# Building a binder groove by groove: a nanobody against a DUF2007 domain protein

## The two sequences

The target is a DUF2007 domain-containing protein from Chloroflexota, and the binder is a nanobody. Residues are numbered sequentially along each chain, not by an antibody scheme.

Target: MDELKWELLTEIQGRWEADIIKAMLASNGIDSELFQESVGALYPTSLDMLGRVQIFVPKEHTEIAKKLMKEYNESPE

Starting binder: QVQLQESGGGLVQAGGSLRVSCAASGRTFDAGYIAWFRQAPGKEREFLAAMSRGGIAAYGDSVRGRFTISRDYAKNSVDLQLDGLRPEDTAVYYCAALKARELNTIWSFDAYWGQGTQVTVSS

In silico complex, binder last:
Amino acid sequence: MDELKWELLTEIQGRWEADIIKAMLASNGIDSELFQESVGALYPTSLDMLGRVQIFVPKEHTEIAKKLMKEYNESPE
Amino acid sequence: QVQLQESGGGLVQAGGSLRVSCAASGRTFDAGYIAWFRQAPGKEREFLAAMSRGGIAAYGDSVRGRFTISRDYAKNSVDLQLDGLRPEDTAVYYCAALKARELNTIWSFDAYWGQGTQVTVSS
């Protein structure tokens, strides 16, 4: 049931990086769920599998969340 | 280029408080966020809180309510107030300037780390 209401927003390399995105979405009132596939697959774990985290948001918030992510990515360098 | 210096760490008894500061110089306004992390020996680095250039705070779930991030514009610093400290909070506390980047729908952050400040909480 929840999978029918949630949509993959993005993948991010690193757990603390994902935690930051989750916190930024929450500050804008957007719920998110983190899923790290490597947990389900692993003995032994490779480095490329350890870093990847999927971030899901409710379908009604996906476009707003993408806009926020784009704004974060376009901050002045 | 961004330059960061942490301060304010030290030894404190359980239940006590500390304020750690991240003083920024150079081009710190170019980063999207200044964030605080901690890392205890043998554990992964843990995100605590971030402050955007515009002053928006974001908190990790595990520390919401106990730690407060704030910006001091006069000192050009991002501070983290640590309240209700417990021995489990013992760690090196790091600040970082973060720049987000996306490649082929995979996000990552470039992080520019400070050297860290030790916080030790005794029982």
């Amino acid at each position: 049931m929840d999978e029918l209401k949630w949509e993959l927003l993005t993948e991010i390399q690193g757990r603390w990086e994902a935690d930051i995105i989750k916190a930024m979405l929450a500050s804008n009132g957007i719920d998110s769920e983190l899923f790290q596939e490597s947990v389900g697959a692993l003995y032994p774990t490779s480095l490329d599998m350890l870093g990847r985290v999927q971030i899901f948001v409710p379908k009604e918030h996906t476009e707003i969340a993408k806009k926020l992510m784009k704004e974060y990515n376009e901050s002045p360098e | 280029q961004v330059q960061l210096q942490e301060s304010g760490g030290g030894l404190v008894q359980a239940g006590g408080s500390l304020r750690v500061s991240c003083a920024a110089s150079g081009r710190t306004f170019d980063a999207g966020y200044i964030a605080w992390f901690r890392q205890a020996p043998g554990k992964e680095r843990e995100f605590l809180a971030a402050m955007s250039r515009g002053g928006i705070a974001a908190y990790g779930d595990s520390v919401r309510g106990r730690f407060t991030i704030s910006r001091d514009y006069a000192k050009n610093s991002v501070d983290l107030q640590l309240d209700g400290l417990r021995p489990e909070d013992t760690a090196v506390y790091y600040c970082a300037a973060l720049k987000a980047r996306e490649l082929n729908t995979i996000w990552s952050f470039d992080a520019y780390w400070g050297q860290g400040t030790q916080v030790t909480v005794s029982s």

## The site

All structures here, and all rises, falls and ties in binding, are computed estimates rather than laboratory measurements.

The target offers a largely greasy surface made by W16, I20, I21, A23 and M24 on one helix, M69 and Y72 on another, and I12 on a strand. A polar loop, N73 to P76, runs along its edge. In the starting model, the binder's F37, F47, L98, F109 and W113 gather around W16 and I20. Its Y33 covers the target's M24 and Y72, while W107 reaches the strand. Each trial below changes the baseline, meaning the best design so far.

## The CDR3 tip and the strand

Trial 1: Is the D30G/R101F/W107N variant worse at binding than the baseline?

Result: Yes, it is predicted to be worse, so the baseline stays. In CDR3, W107 packs on the target's T10, I12, M69 and N73, and its backbone pairs with E11 and Q13. R101 only grazes N73, and D30 in CDR1 has no lasting contact. The variant's placement is too uncertain to show what replaces these, so the contacts cannot say which substitution costs most.

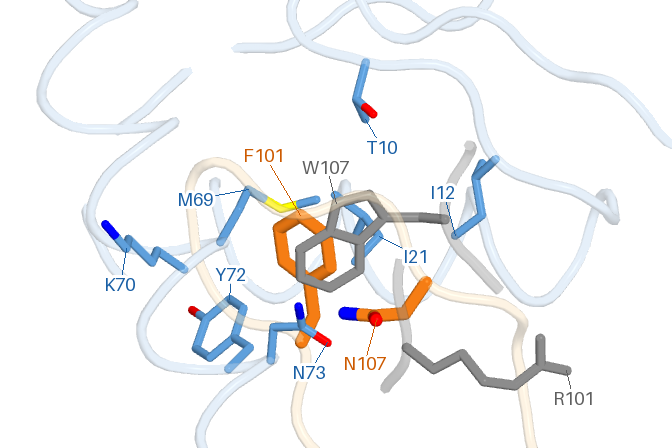
W107N and R101F, with the old side chains gray, the new ones orange and target residues including T10, I12, M69 and N73 blue; the variant is laid onto the earlier pose. The close-ups each come from a single predicted structure, whose polar contacts are dashed; only those that persist from model to model count as bonds in the text.

Trial 2: What happens to binding in the W107I/S108L/F109G variant?

Result: It likely goes down, by a large margin, and the baseline is kept. All three residues are in CDR3. F109 sits against the target's I12, W16, E17, I20 and I21, W107 holds the strand, and S108 merely brushes I12 and Q13. No reliable new pose emerges. Glycine has no side chain to fill F109's place, which may contribute, but the three changes are not separated.

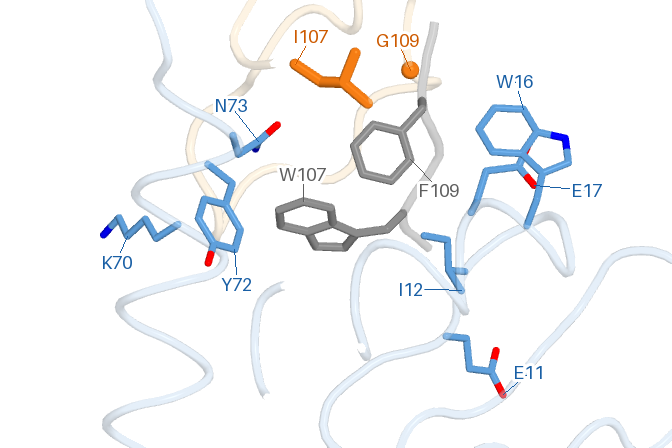
W107I and F109G near the target's I12, W16, E17 and N73, with the variant laid onto the earlier pose.

## CDR1 and the body of CDR3

Trial 3: Does A31G/Y33I/L98Q improve complementarity at the interface with the target?

Result: No, binding is predicted to worsen, and the baseline is unchanged. Y33 in CDR1 covers the target's M24 and Y72, and L98 in CDR3 rests on W16; A31 has no steady contact. The variant's own contacts cannot be read with confidence. One plausible cost is glutamine's polar side chain, a poorer match than leucine for the greasy face of W16.

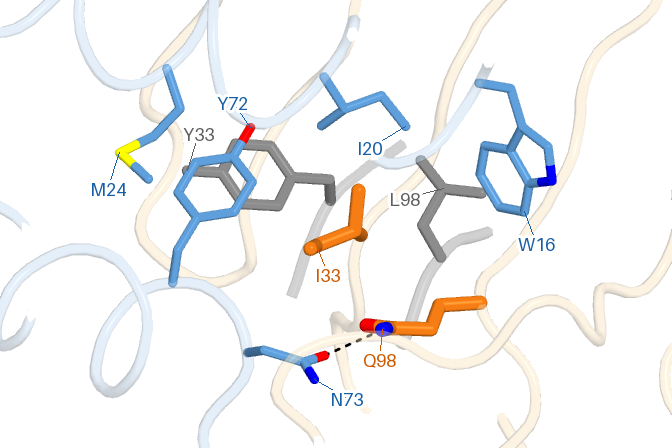
Y33I and L98Q near the target's W16, I20, M24 and Y72.

Trial 4: Is the A100L/R101F/W107N variant worse at binding than the baseline?

Result: No, it is predicted to be better, and it becomes the new baseline. In CDR3, A100 had only grazed the target's Y72 and N73; L100 packs on both and on I21. N107 gives up the contacts with M69 but hydrogen-bonds to T10, N73 and the backbone of E11, keeping its own backbone pairing with E11 and Q13. F101 still only skims N73. Elsewhere, R53 trades P76 for a salt bridge with E77, and I106 adds I12. Leucine's larger nonpolar side chain probably helps at 100. Trial 1 shares R101F/W107N, but it also carries D30G, so the comparison does not isolate A100L.

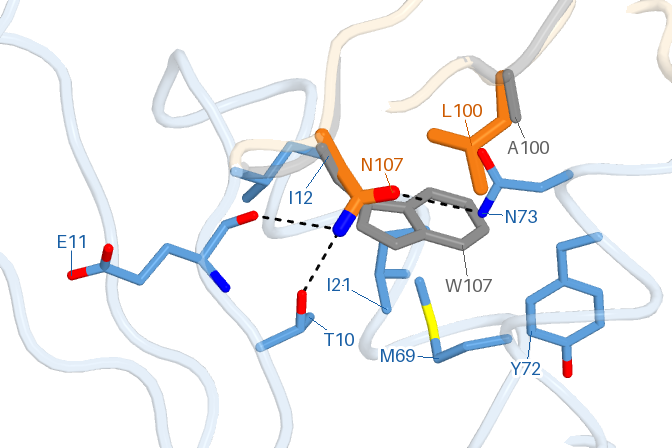
W107N and A100L near the target's T10, E11, I21, Y72 and N73.

Trial 5: What happens to binding in the G32N/S108I/F109T variant?

Result: It likely drops sharply, leaving the baseline in place. G32 in CDR1 only touches the edge of the target's S75, and S108 in CDR3 lightly meets I12 and Q13. F109 is the main contact of the three, set among I12, W16, E17, I20 and I21. The new arrangement is not dependable enough to read. Threonine is smaller and more polar than phenylalanine, a likely handicap in that greasy setting.

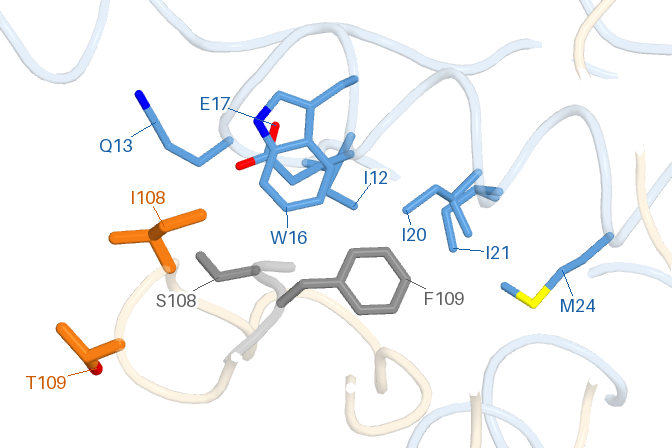
F109T and S108I near the target's I12, W16, I20 and I21, with the variant laid onto the earlier pose.

Trial 6: Does I56L/F101W/N107L improve complementarity at the interface with the target?

Result: No, binding is predicted to worsen, so the baseline carries on. L107 packs on the target's T10 and I12 and retains the backbone pairing with E11 and Q13, but the side-chain hydrogen bonds of N107 disappear, as leucine has no polar group to make them. W101 skims N73 much as F101 did. In CDR2, residue 56 moves from a faint touch on S27 to equally faint ones on N28 and Y72. The salt bridge from R53 to E77 and the contact of L100 with Y72 are also lost.

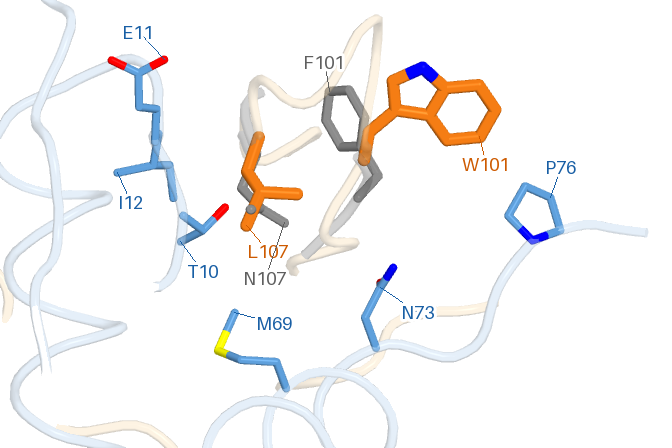
N107L and F101W near the target's T10, E11, I12 and N73.

Trial 7: Is the G32K/L98Y/L100E variant worse at binding than the baseline?

Result: Yes, far worse by prediction, and the baseline holds. L100 packs on the target's I21, Y72 and N73, while G32 and L98 make only light contact with S75 and I20. What the variant does instead is unclear from its model. Glutamate puts a negative charge where leucine had met largely nonpolar surface, which probably hurts, though the other two changes may share the cost.

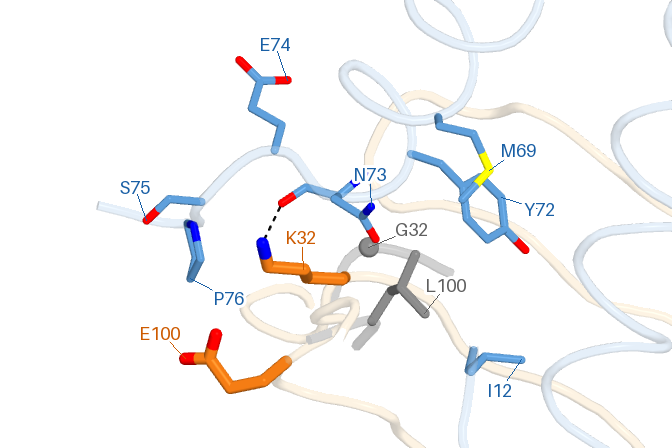
L100E and G32K near the target's Y72, N73, E74 and S75.

## The pocket around F109, and its neighbors

Trial 8: What happens to binding in the Y33L/Y59V/F109Y variant?

Result: It likely goes down, and the baseline is retained. The whole pose shifts. Y109 keeps no steady contact with the target, whereas F109 had touched I12, W16, E17, I20 and I21. L33 swaps M24 for Y72, and V59 in CDR2 offers only slight contact with A23 and S27. S52 gains Y72 and L100 gains E17, but R53 loses E77 and I106 loses E11 and R52. The added hydroxyl of tyrosine may suit this greasy pocket poorly.

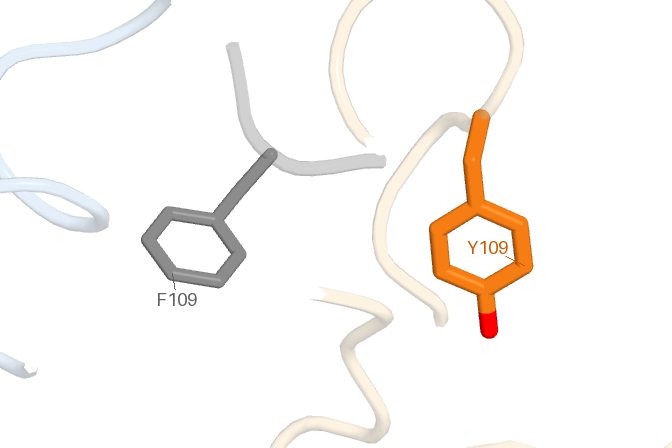
F109Y, with the old binder laid onto the new pose and no target residue close enough to be drawn.

Trial 9: Does A31I/A58L/N107W improve complementarity at the interface with the target?

Result: No, binding is predicted to worsen, and the baseline stands. W107 packs on the target's T10, I12, M69 and N73 and keeps a hydrogen bond to T10, but the bonds from N107's side chain to N73 and the backbone of E11 go. L58 in CDR2 meets A23 and M24 just as A58 did, and residue 31 has no steady contact either way. Nearby, Y33 loses M24, F47 loses A23 and R53 loses E77. The contacts do not show which substitution brings these losses.

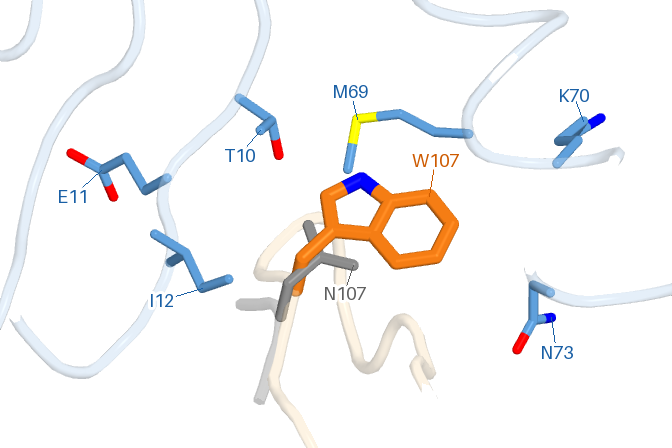
N107W near the target's T10, I12, M69 and N73.

Trial 10: Is the D30S/I106E/F109M variant worse at binding than the baseline?

Result: Yes, the prediction is far worse, with no change of baseline. I106 in CDR3 packs on the target's E11, I12 and R52, F109 fills its usual pocket, and D30 just reaches S75. The variant's new contacts are too uncertain to interpret. Phenylalanine is both aromatic and fully nonpolar; methionine keeps only the second trait, as tyrosine in trial 8 keeps only the first. That may matter here, alongside the new charge at 106.

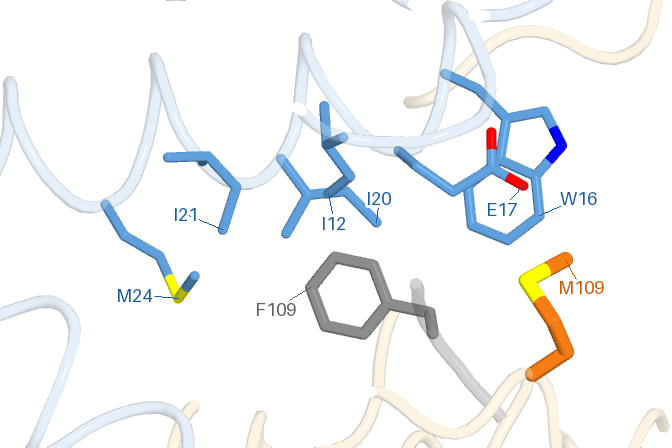
F109M near the target's I12, W16, I20, I21 and M24, with the variant laid onto the earlier pose.

Trial 11: What happens to binding in the A31S/Y33F/N107W variant?

Result: It likely goes up, and this variant becomes the new baseline. S31 hydrogen-bonds to the target's E74, a contact alanine's side chain could not make. F33 packs on I20 and Y72 instead of M24, and W107 again spans T10, I12, M69 and N73. The backbone of G32 also bonds to E74, K99 packs on E74, and S52 meets Y72. In exchange, R53 loses E77, A58 loses M24 and L100 loses N73. N107W also appears in trial 9, so it does not guarantee a gain by itself.

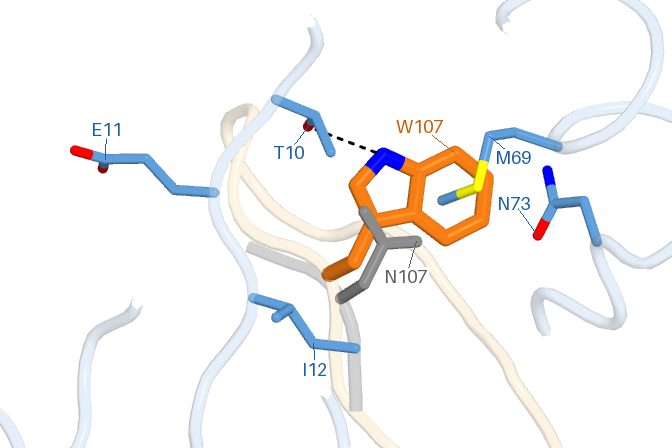
N107W near the target's T10, E11, I12, M69 and N73.

## The CDR2 edge

Trial 12: Does D30G/A57P/A58L improve complementarity at the interface with the target?

Result: No, binding is predicted to be about the same, and the baseline is not replaced. L58 packs on the target's A23 and M24, where A58 had packed on I20. P57 loses a faint touch on A23, G30 gains one on E74, and L100 lets go of Y72. These small gains and losses may roughly cancel.

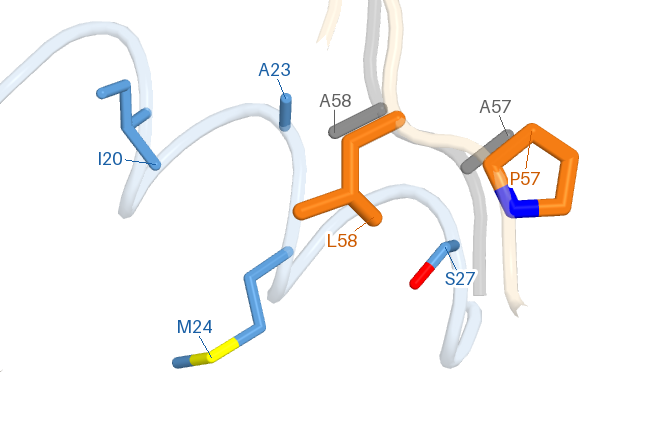
A58L and A57P near the target's I20, A23, M24 and S27, with the old binder laid onto the new pose.

Trial 13: Is the F33L/S52N/A57R variant worse at binding than the baseline?

Result: Yes, far worse as modelled, and the baseline remains. L33 keeps the target's Y72 but loses I20, perhaps because leucine lacks phenylalanine's broad aromatic face. N52 only grazes Y72, where S52 had packed and hydrogen-bonded. The backbone of R57 gains a bond to S27. Meanwhile E74 loses three partners: the backbones of G32 and L100, and the packing of K99.

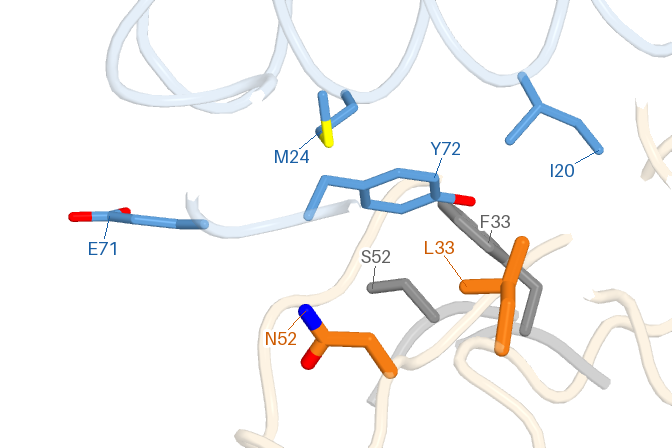
F33L and S52N near the target's I20, M24 and Y72.

Trial 14: What happens to binding in the A58K/T105Y/F109K variant?

Result: It likely falls a long way, so the baseline is kept. A58 packs on the target's I20, T105 in CDR3 lightly touches T10 and E11, and F109 sits among I12, W16, E17, I20 and I21. The variant gives no trustworthy replacement contacts. Lysine at 109 would set a positive charge among mostly greasy residues, a probable penalty even with E17 nearby.

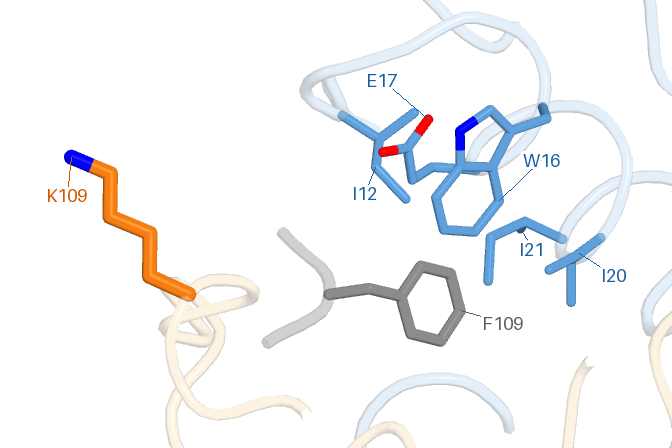
F109K near the target's I12, W16, E17, I20 and I21, with the variant laid onto the earlier pose.

## CDR3 between helix and loop

Trial 15: Does K99R/L100F/W107N improve complementarity at the interface with the target?

Result: No, binding is predicted to worsen, and the baseline stays. The pose shifts. F100 packs on the target's M69 and N73 instead of I21 and Y72, and its backbone bonds to N73 rather than E74. R99 loses E74, N107 loses M69 and N73, and F109 loses I21. There are gains too: S31 and G32 both bond to N73, and F37 packs on I20. Arginine and lysine carry the same charge, so charge alone does not explain the result.

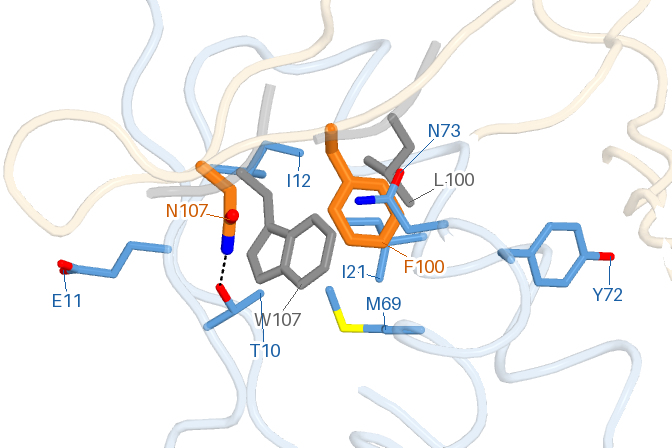
W107N and L100F near the target's T10, I12, I21, M69, Y72 and N73.

Trial 16: Is the A57P/A58L/L100F variant worse at binding than the baseline?

Result: No, it is predicted to be better, and it becomes the baseline. F100 packs on the target's I21, M24, M69 and Y72 while keeping its backbone pairing with E74. L58 exchanges I20 for A23 and M24, P57 loses its slight touch on A23, and F109 adds M24. W107 gains K70 but gives up its bonds to T10 and E11, and I106 leaves E11. The larger aromatic side chain at 100 probably covers more greasy surface. Trial 12 had the same CDR2 pair without this gain, but it also carried D30G, so the credit to L100F is only suggestive.

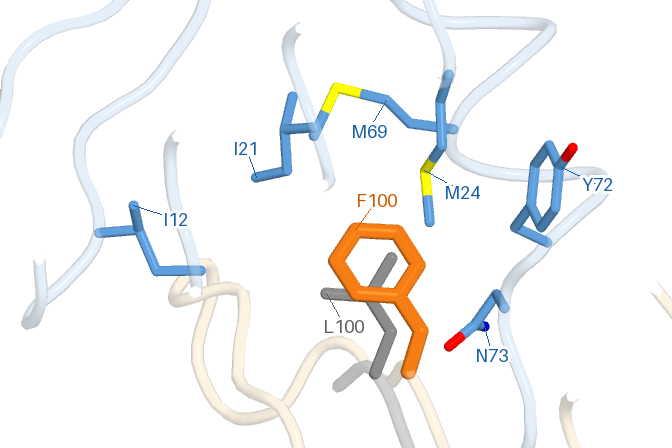
L100F near the target's I21, M24, M69 and Y72.

Trial 17: What happens to binding in the S52L/R53M/F101L variant?

Result: It likely goes down, and steeply, so the baseline holds. L52 packs on the target's Y72, which S52 had only grazed. M53 packs on S75 but cannot replace R53's salt bridge with E74, because methionine is uncharged. L101 slips from P76 to a light touch on N73. F33 also loses Y72, K99 loses E74, and F100 gains N73 but loses its backbone pairing with E74.

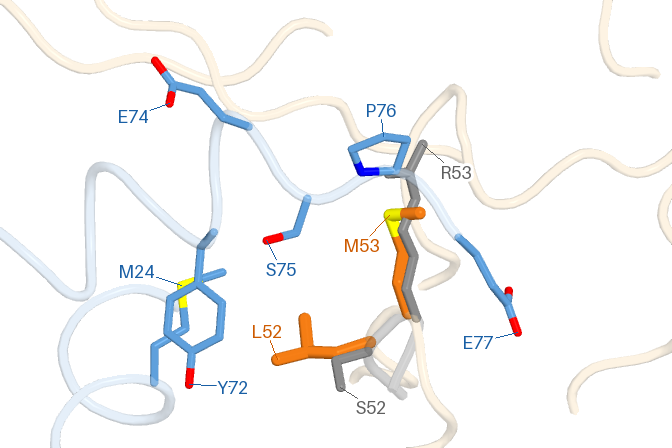
R53M and S52L near the target's Y72, E74, S75 and E77.

Trial 18: Does L58Y/N104G/W107N improve complementarity at the interface with the target?

Result: No, binding is predicted to worsen greatly, and the baseline is unchanged. Y58 keeps the target's A23 and M24 and adds S27, and residue 104 has no steady contact before or after. N107 regains a hydrogen bond to T10 and backbone pairing with E11 and Q13, but loses the packing of W107 on M69, K70 and N73, as might be expected of a smaller, polar side chain. R53 also loses its salt bridge with E74, and both F100 and F109 lose M24.

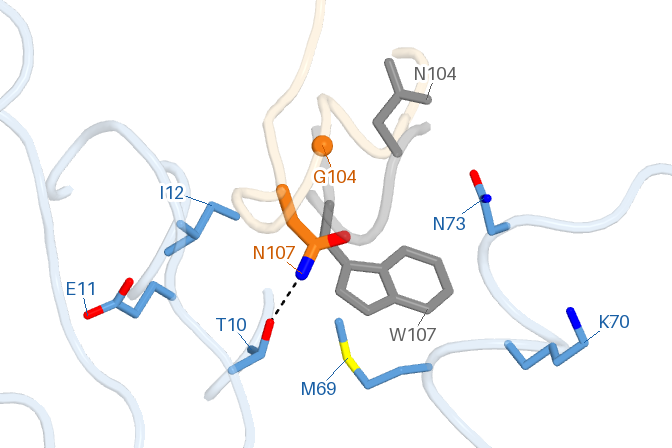
W107N and N104G near the target's T10, I12, M69, K70 and N73.

## The final design

The best design overall is the variant from trial 16, predicted to bind far better than the start. It differs from the start by A31S, Y33F, A57P, A58L, A100F and R101F; position 107 is tryptophan again.

Final binder: QVQLQESGGGLVQAGGSLRVSCAASGRTFDSGFIAWFRQAPGKEREFLAAMSRGGIPLYGDSVRGRFTISRDYAKNSVDLQLDGLRPEDTAVYYCAALKFFELNTIWSFDAYWGQGTQVTVSS

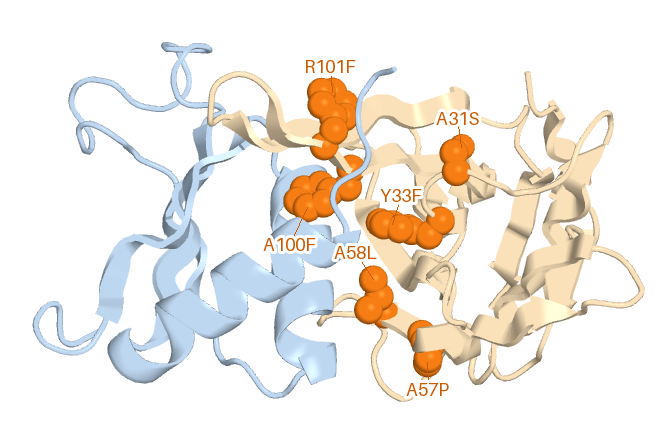
The whole final complex, with the target pale blue, the binder pale orange and the side chains that differ from the start shown as orange spheres.

## What this target wants from a binder

The predictions favor a greasy, largely aromatic core. Position 109 is best left as phenylalanine: glycine, threonine, tyrosine, methionine and lysine all appear only in losing sets, though never alone. Leucine at 98 looks similar, with glutamine and tyrosine both in losing sets. Position 33 favors an aromatic side chain over isoleucine or leucine.

Position 100 favors a bulky nonpolar side chain facing the target's I21 and Y72. Phenylalanine gives the best design but also appears in a losing set, so its neighbors matter; glutamate appears in a large loss. Position 58 tolerates leucine, with mixed results, while lysine and tyrosine fare badly in company. Tryptophan at 107 serves the final design, yet asparagine has been in both winning and losing sets, so its value depends on context.

At the rim, the target's E74 rewards R53, K99 and the backbones of G32 and F100. Serine at 31 accompanies a gain, whereas glycine and isoleucine accompany losses. The predictions advise against putting charged or strongly polar side chains into the greasy core, and against giving up the partners of E74. Because every trial combines three substitutions, these remain patterns to test, not proven effects of single residues.